Mutations in a nanobody designed against MCEE

The target is glyoxalase/bleomycin resistance protein/dioxygenase (MCEE): MGAVDHVGIASESIESAMAFWEILGFVPLQTHVNDEQGVKIKMLESPGSPTRIELLEPLGPDTPVGRFISRRGAGIQQLAIRVENIEESIARLVESGVRMVDQRPANGTEGSRIAFVHPSSTGGVLVELVEHAD

The starting nanobody, numbered sequentially like the target, is: EVQLVESGGRLVRTGGSLRLSCAASGDTNRILFMGWFRQAPGKEREVVAEIEVAPGDTWHADFVKGRFTISRDNAKNTVYLQMNSLKPEDTAVYYCAALVLSRRSFQLMHWGQGTQVTVSS

Structure prediction before any mutation:
């Protein structure tokens, strides 16, 4: 049904976090800054894995990633799960009693569709369902 | 959208108590956590207390531990800050804040307009 699309990892510094991943053969893609979210993002890919690593560095302490680090320390901040049919996945989750943030898909990047699962249903983990455009 | 409205700030005497409220409205299912921050004149804004919507964990800054308590009424989407044993050093504008998951999968901080708390000798 689902596969891990990417793992978002909060870090005080992308530069200091990169060394470990590079040793394991991950290759950095372009770094970009999202001023609206107050975060610097660097995606990492490995030839041996379709799952990407997303390193997240806060631009300030009062940003979402900054607040996450303040409360929980550096670590996994969210998981994105790739699904083939997002409406079907949402329907199945709702029928099973899972609380969704999004009851219907929203538009994501590059034609994708997304829906968040409410953390009350995942043990506190922010989980995003993503359906990629064909 | 999410809107945050603070209330309850006023003048109180040293040693007194005060309860601040922050009502969230709009698309509140998108709120991941809420908190109280404060800023005194000429100082940087600082976190006072935070509460996660799930699983409900709370955090309090060291300078308020034992005196302030954050709590949440899930049914009303309202967060409270119970402030006891107030000191003149607690004088500040108190801001409610929420981490909100936007419709574009962005995580954003939302802020209220603030409520003034003044603690007199």
């Amino acid at each position: 049904m689902g596969a891990v699309d990417h793992v978002g990892i909060a870090s005080e510094s992308i530069e200091s976090a990169m060394a470990f991943w590079e040793i394991l053969g991950f290759v950095p893609l372009q770094t970009h800054v999202n001023d609206e979210q107050g975060v610097k993002i660097k995606m990492l890919e490995s030839p041996g894995s379709p799952t990407r690593i997303e390193l997240l560095e806060p631009l300030g302490p009062d940003t979402p990633v900054g607040r996450f680090i303040s409360r929980r320390g550096a670590g996994i901040q969210q998981l994105a799960i790739r699904v083939e049919n997002i409406e079907e996945s949402i329907a199945r989750l709702v029928e099973s009693g899972v609380r969704m943030v999004d009851q219907r898909p929203a538009n994501g990047t590059e034609g994708s569709r997304i829906a968040f699962v409410h953390p009350s249903s995942t043990g506190g983990v922010l989980v995003e369902l993503v359906e990629h455009a064909d | 959208e999410v809107q945050l409205v603070e209330s309850g700030g006023r003048l109180v005497r040293t040693g007194g108590s005060l309860r601040l409220s922050c009502a969230a409205s709009g698309d509140t299912n998108r709120i991941l956590f809420m908190g109280w921050f404060r800023q005194a004149p000429g100082k940087e804004r600082e976190v006072v207390a935070e509460i996660e919507v799930a699983p409900g964990d709370t955090w309090h800054a060291d300078f308020v531990k034992g005196r302030f308590t954050i709590s949440r009424d899930n049914a009303k989407n309202t967060v409270y800050l119970q402030m006891n044993s107030l000191k003149p050093e607690d004088t500040a504008v108190y801001y409610c804040a929420a981490l909100v998951l936007s419709r574009r999968s962005f995580q954003l901080m939302h802020w209220g307009q603030g409520t003034q708390v003044t603690v007199s000798s």

All structures and outcomes here come from computational prediction, not from an assay.

The first design carries p.Met109His in the binder's CDR3, where methionine rests against target Thr63, Pro64 and Arg67. Where this mutation is made, predicted affinity falls sharply, and the starting nanobody remains the baseline. Histidine keeps only Pro64, and binder Arg45 loses its salt bridge to target Asp62. The shorter, polar side chain probably covers this surface poorly.

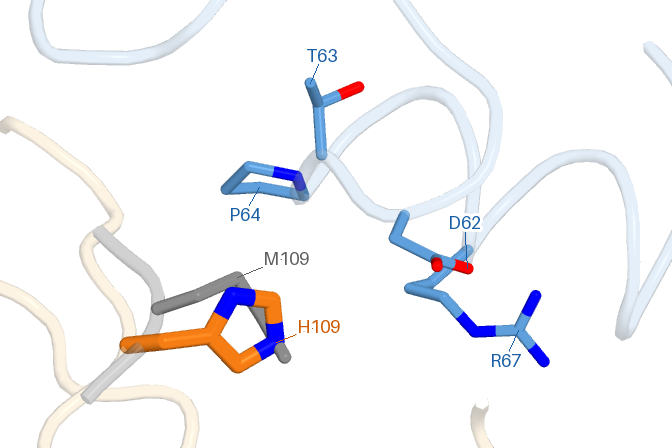
Binder p.Met109His with target Asp62, Thr63, Pro64 and Arg67; close-ups show the old side chain gray, the new one orange and target residues blue. Dashes in these pictures mark polar contacts in a single prediction; some don't hold up in repeat predictions, and the text doesn't count them.

Next is p.Asn29Ser + p.Ala54Val + p.Leu99Ile + p.Leu108Gly. Binder Asn29 hydrogen-bonds to target Arg99 and the Met100 and Val101 backbone, while the other three residues meet target Pro119/Ser120, Pro64 and Glu36/Gln37, respectively. If these mutations go ahead, the baseline is expected to be the better binder. Val54 and Ile99 preserve their packing, but Ser29 and Gly108 hardly reach the target, and binder Gln107 loses its hydrogen bonds. These losses may explain the decline, though no mutation is isolated.

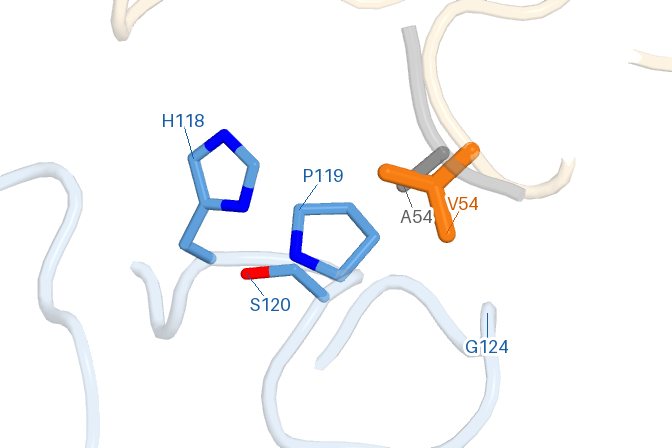
Binder p.Ala54Val with target His118, Pro119, Ser120 and Gly124.

The mutation p.Leu101Phe enlarges a CDR3 leucine that lies against target Val101 and Phe116. Placed in the baseline, it shifts predicted binding very unfavorably. No reliable bound arrangement emerges, so the new contacts are unknown. This hydrophobic patch may lack room for a rigid ring.

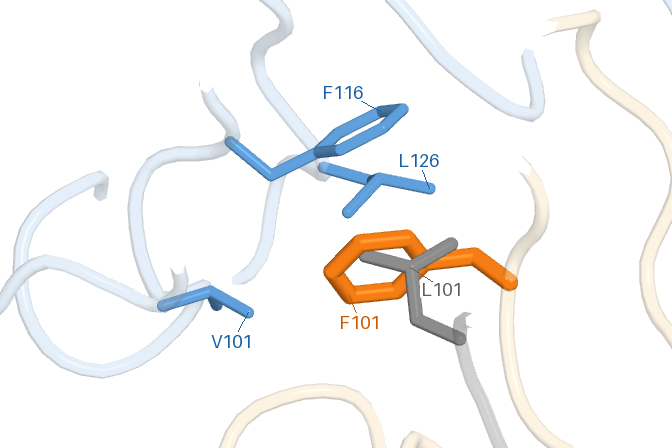
Binder p.Leu101Phe with target Val101, Phe116 and Leu126.

In p.Arg103His, the original CDR3 arginine only grazes target Ala106 and Asn107. The prediction is roughly affinity-neutral, and the baseline is kept. Histidine brushes Ala106 alone, suggesting that neither side chain contributes much at this edge of the interface.

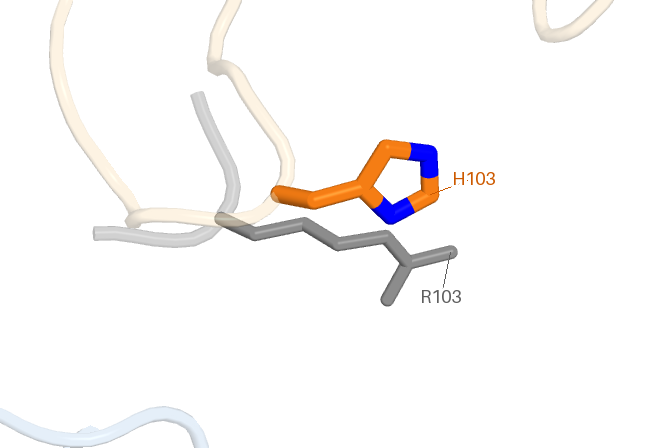
Binder p.Arg103His, with no target residue near enough to draw.

The mutation p.Ser105Gly removes a CDR3 side chain that sits against target Ile114 and Phe116. Where it is made, modelled affinity climbs, and this design becomes the baseline. Glycine touches both residues only lightly, so added contact does not explain the gain. Removing a hydroxyl from a hydrophobic surface, or freeing the loop backbone, may help.

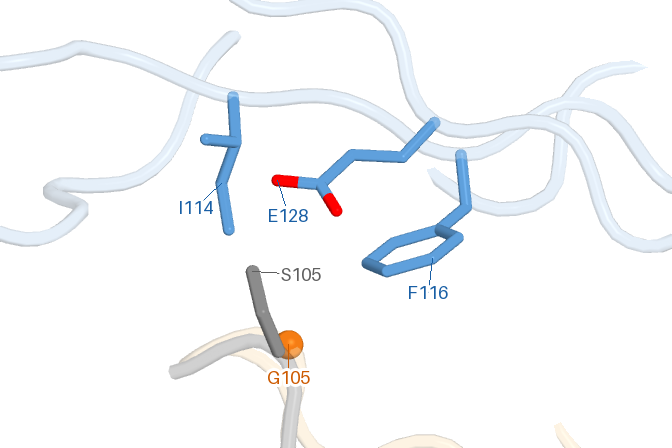
Binder p.Ser105Gly with target Ile114, Phe116 and Glu128.

The design p.Asn29Glu + p.Phe33Tyr + p.Gly105Leu + p.Met109Lys alters residues facing target Arg99, Arg67/Arg71, Ile114/Phe116 and the Pro64 region, respectively. With these changes, the baseline is predicted to remain by far the better binder. The variant cannot be placed with confidence. Crowding at binder position 105, or a lysine near target Arg67, could be responsible.

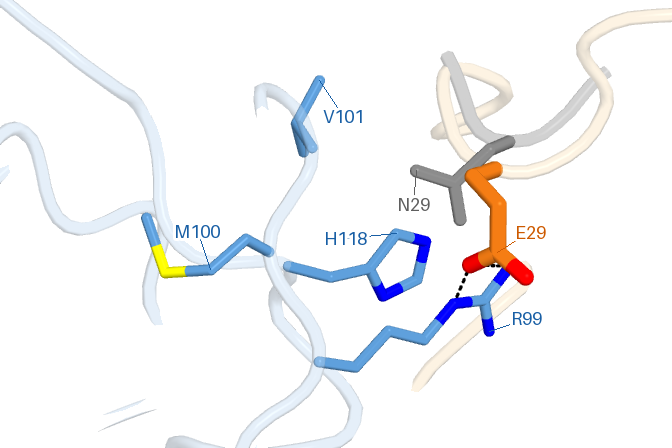
Binder p.Asn29Glu with target Arg99, Met100, Val101 and His118.

In CDR1, p.Phe33Val replaces a ring that lies along target Arg67 and Arg71. Placed in the baseline, it shifts computed binding favorably and is carried forward. Valine retains Arg71, and binder Glu50 now packs against Arg67, although binder Arg45 and Arg104 lose salt bridges to target Asp62 and Glu36. A smaller residue may let the target arginines settle against the acidic CDR2.

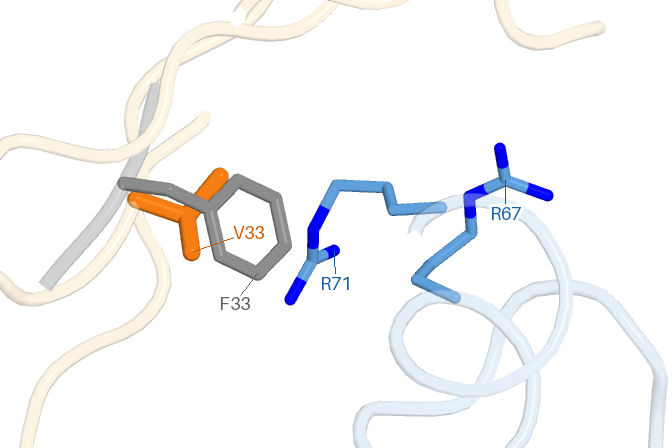
Binder p.Phe33Val with target Arg67 and Arg71.

The next design is p.Asn29Asp + p.Val53Ala + p.Arg103Tyr + p.Leu108Val. Binder Asn29 hydrogen-bonds around target Arg99, Leu108 covers target Glu36 and Gln37, and the other two residues are peripheral. The combination is predicted to be affinity-reducing and is dropped. Asp29 trades its hydrogen bonds for a salt bridge to Arg99, Val108 loses Gln37, and binder Gln107 no longer bonds to target Gln77. Reduced CDR3 contact is a plausible but untested cause.

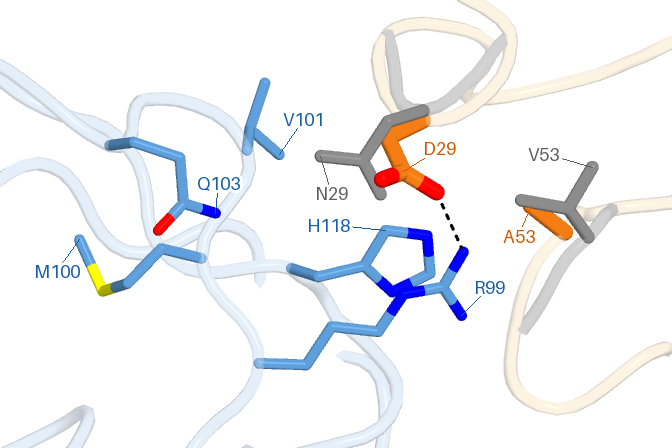
Binder p.Asn29Asp + p.Val53Ala with target Arg99, Met100, Val101 and His118.

In p.Arg30Phe + p.Val33Arg + p.Leu101Met + p.Gly105Phe, the original Arg30 forms a salt bridge with target Asp102, Val33 meets target Arg71, and the others face the target's Phe116 patch. Where these mutations are made, predicted affinity drops steeply, leaving the baseline unchanged. No dependable complex is obtained. The removed salt bridge, a positive charge beside Arg71 and added bulk are all possible causes.

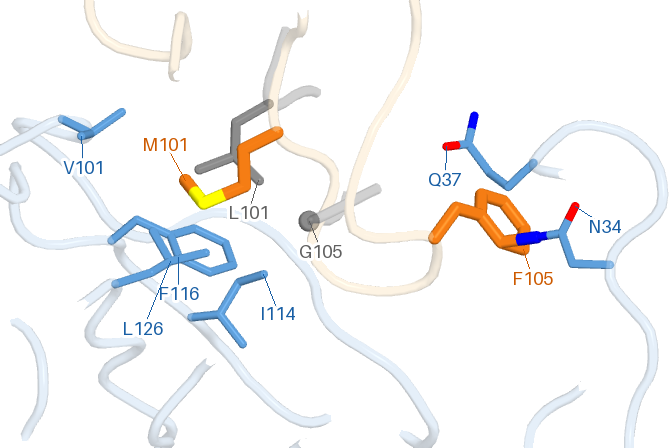
Binder p.Leu101Met + p.Gly105Phe with target Val101, Ile114, Phe116 and Leu126.

The design p.Val33Phe + p.Pro55Asn + p.Asp57Glu + p.Phe106Tyr changes the valine on target Arg71, two CDR2 residues with little or no contact, and the phenylalanine on target Gln37. If it goes ahead, the baseline is expected to stay the stronger binder. Tyr106 keeps Gln37 and Phe33 keeps Arg71, but binder Glu50 stops packing against target Arg67 and binder Glu52 loses its bridge to Arg71. This fits the earlier preference for Val33, though the other mutations may contribute.

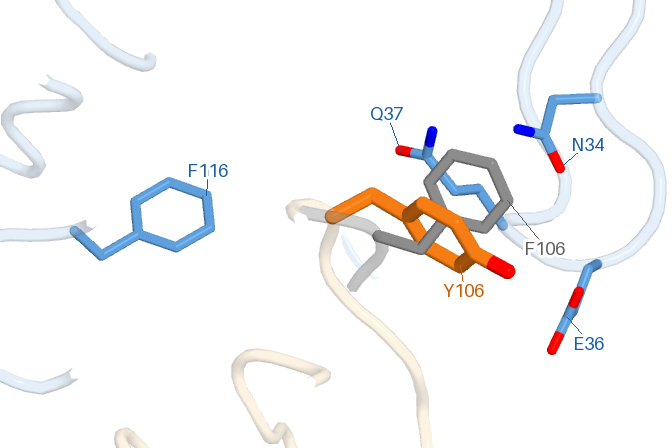
Binder p.Phe106Tyr with target Asn34, Glu36, Gln37 and Phe116.

The mutation p.Arg30Leu replaces the CDR1 arginine that leans on target Val101 and pairs with Asp102. Introduced into the baseline, it shifts predicted binding very unfavorably and is not kept. Leucine retains Val101 but cannot form the salt bridge. Binder Arg103 pairs with Asp102 instead, apparently without compensating, which suggests that the location of the positive charge matters.

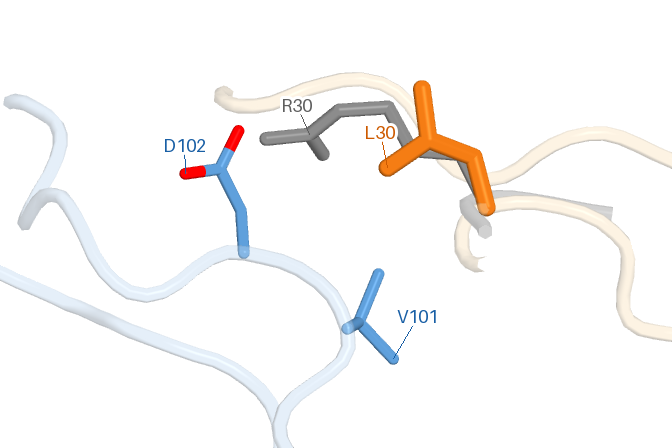
Binder p.Arg30Leu with target Val101 and Asp102.

Next, p.Arg30Ile + p.Val33Trp + p.Glu52Val + p.Trp59Gln changes the partner of target Asp102 and three residues around target Arg71, of which Glu52 also bridges to target Arg72. The computed effect is strongly affinity-reducing, so the baseline stands. The binding geometry is uncertain, but removing charged partners at two separate sites is a likely cost.

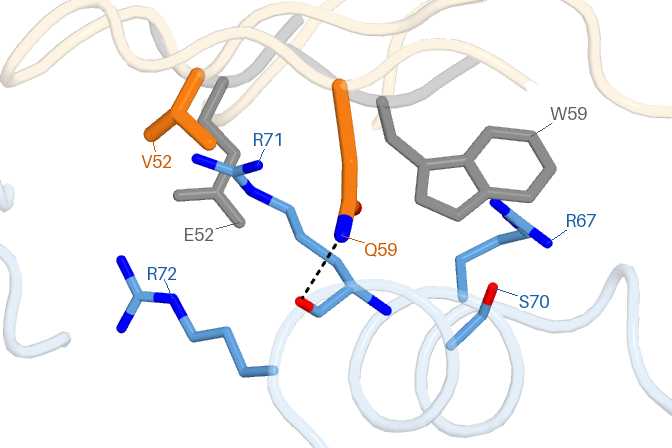
Binder p.Trp59Gln + p.Glu52Val with target Arg67, Ser70, Arg71 and Arg72.

The design p.Asn29Gly + p.Arg30Trp + p.Arg103Lys + p.Arg104Trp replaces the CDR1 pair that holds target Arg99 through Asp102, plus two CDR3 arginines that skim target Ile114. Where it is made, expected affinity falls far below the baseline, which is retained. No trustworthy pose results. Losing Arg30 may be enough, given the result with leucine there.

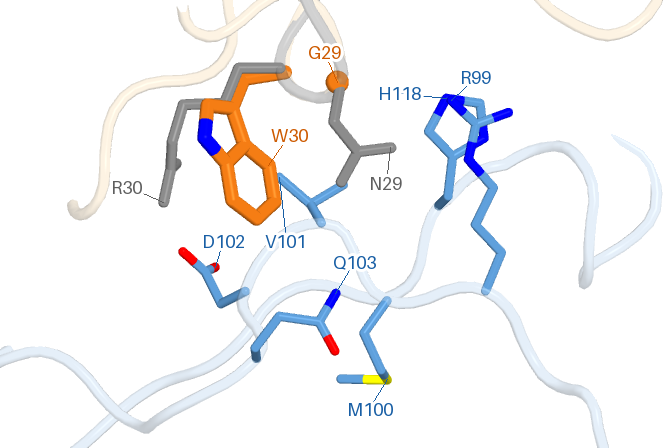
Binder p.Arg30Trp + p.Asn29Gly, laid onto the earlier design's pose, with target Arg99, Val101 and Asp102.

In p.Asn29Asp + p.Leu99His + p.Phe106Asp + p.Met109Tyr, the original Asn29 bonds around target Arg99, Phe106 meets target Gln37, and Leu99 and Met109 both rest on target Pro64. If these mutations go ahead, the baseline is predicted to be outperformed, and all four are carried forward. Asp29 forms a salt bridge with Arg99, and His99 reaches target Arg67 as well as Pro64. Asp106 hydrogen-bonds to target Asn34 and Gln37, despite the nearby like charge of target Glu36. Tyr109 spans target Asp62 through Pro64 and hydrogen-bonds to the Asp62 backbone. The new polar contacts probably outweigh those lost, including binder Gln107 to target Gln77. No single mutation can be credited, and Asp29 also appears in an earlier, unfavorable combination.

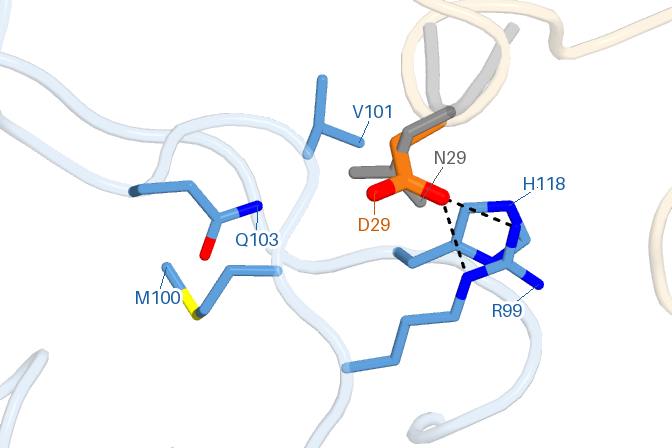
Binder p.Asn29Asp with target Arg99, Met100, Val101 and His118.

The mutation p.Glu52Lys reverses the charge of the CDR2 residue that bridges to target Arg71 and Arg72. Placed in the baseline, it shifts modelled binding very unfavorably and is discarded. The new contacts cannot be assigned, but repulsion between lysine and the two arginines is the likely reason.

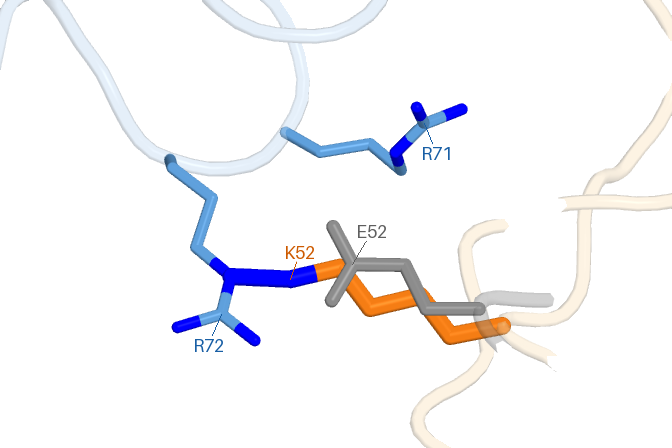
Binder p.Glu52Lys with target Arg71 and Arg72.

With p.Tyr109His, a smaller ring replaces the tyrosine lying across target Asp62, Thr63 and Pro64. The change is predicted to be affinity-reducing, so tyrosine stays. Histidine contacts only Thr63 and lacks the backbone hydrogen bond. As in the comparison with methionine, it seems too short to cover this stretch.

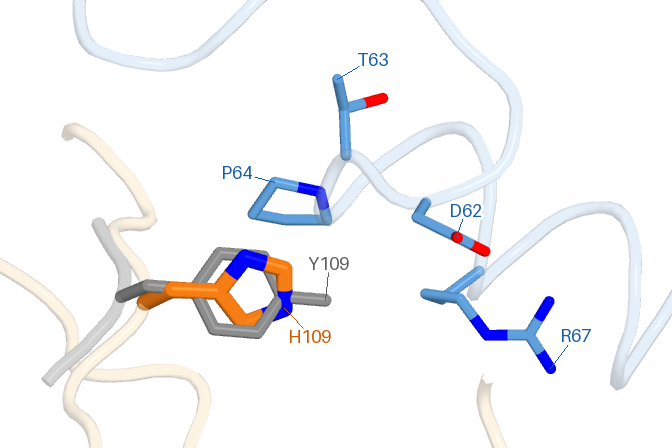
Binder p.Tyr109His with target Asp62, Thr63, Pro64 and Arg67.

The design p.Leu32Asp + p.Glu50Ala + p.Val53Ile + p.Tyr109Phe alters, respectively, packing against target Pro119/Leu126, salt bridges to Arg67/Arg71, a faint contact with His118 and the bond to the Asp62 backbone. Where these mutations are made, predicted affinity declines sharply, and the baseline holds. No credible complex emerges. A charge on a hydrophobic patch and the removal of Glu50 are plausible causes, while the value of the tyrosine hydroxyl remains unresolved.

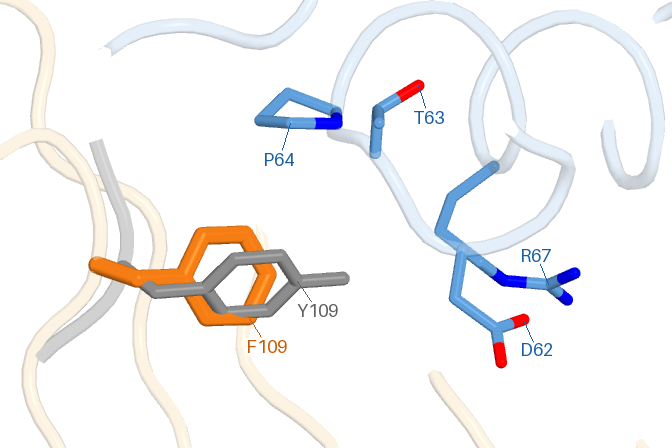
Binder p.Tyr109Phe, laid onto the earlier design's pose, with target Asp62, Thr63, Pro64 and Arg67.

The best design overall carries p.Asn29Asp + p.Phe33Val + p.Leu99His + p.Ser105Gly + p.Phe106Asp + p.Met109Tyr. It is predicted to bind far better than the starting nanobody, with a confidently modelled interface.

Its sequence is: EVQLVESGGRLVRTGGSLRLSCAASGDTDRILVMGWFRQAPGKEREVVAEIEVAPGDTWHADFVKGRFTISRDNAKNTVYLQMNSLKPEDTAVYYCAAHVLSRRGDQLYHWGQGTQVTVSS

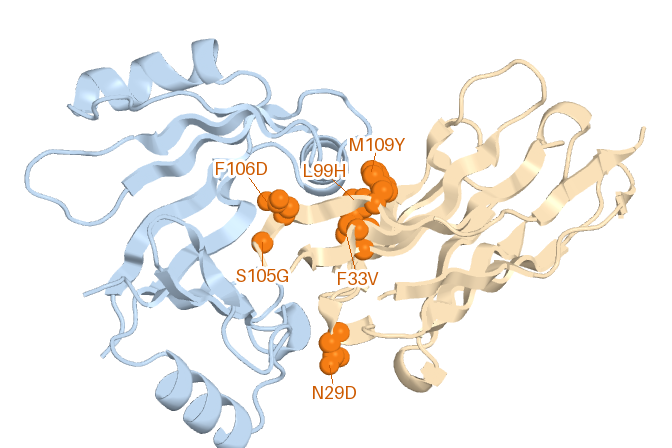
The final complex, with the target pale blue, the binder pale orange and side chains that differ from the start as orange spheres.

The predictions favor a binder that complements this target's charges. The clearest cases are binder Arg30 against target Asp102 and binder Glu52 against target Arg71 and Arg72, with binder Glu50 also pairing with target Arg67 and Arg71. On the hydrophobic surface, they favor binder Leu101 against target Val101 and Phe116, accompanied by binder Leu32 on target Pro119 and Leu126. Small residues are preferred at binder positions 33 (valine) and 105 (glycine), whereas position 109 suits a long side chain such as tyrosine that covers target Asp62 through Pro64. Binder Asp29, His99 and Asp106 are supported only as a group with Tyr109.

The predictions disfavor removing the binder's positive charge at position 30, reversing the charge at 52, and placing phenylalanine at 33 or 101 or histidine at 109. Bulk at 105 and a charge at 32 also look unfavorable, though that evidence comes only from combined mutations.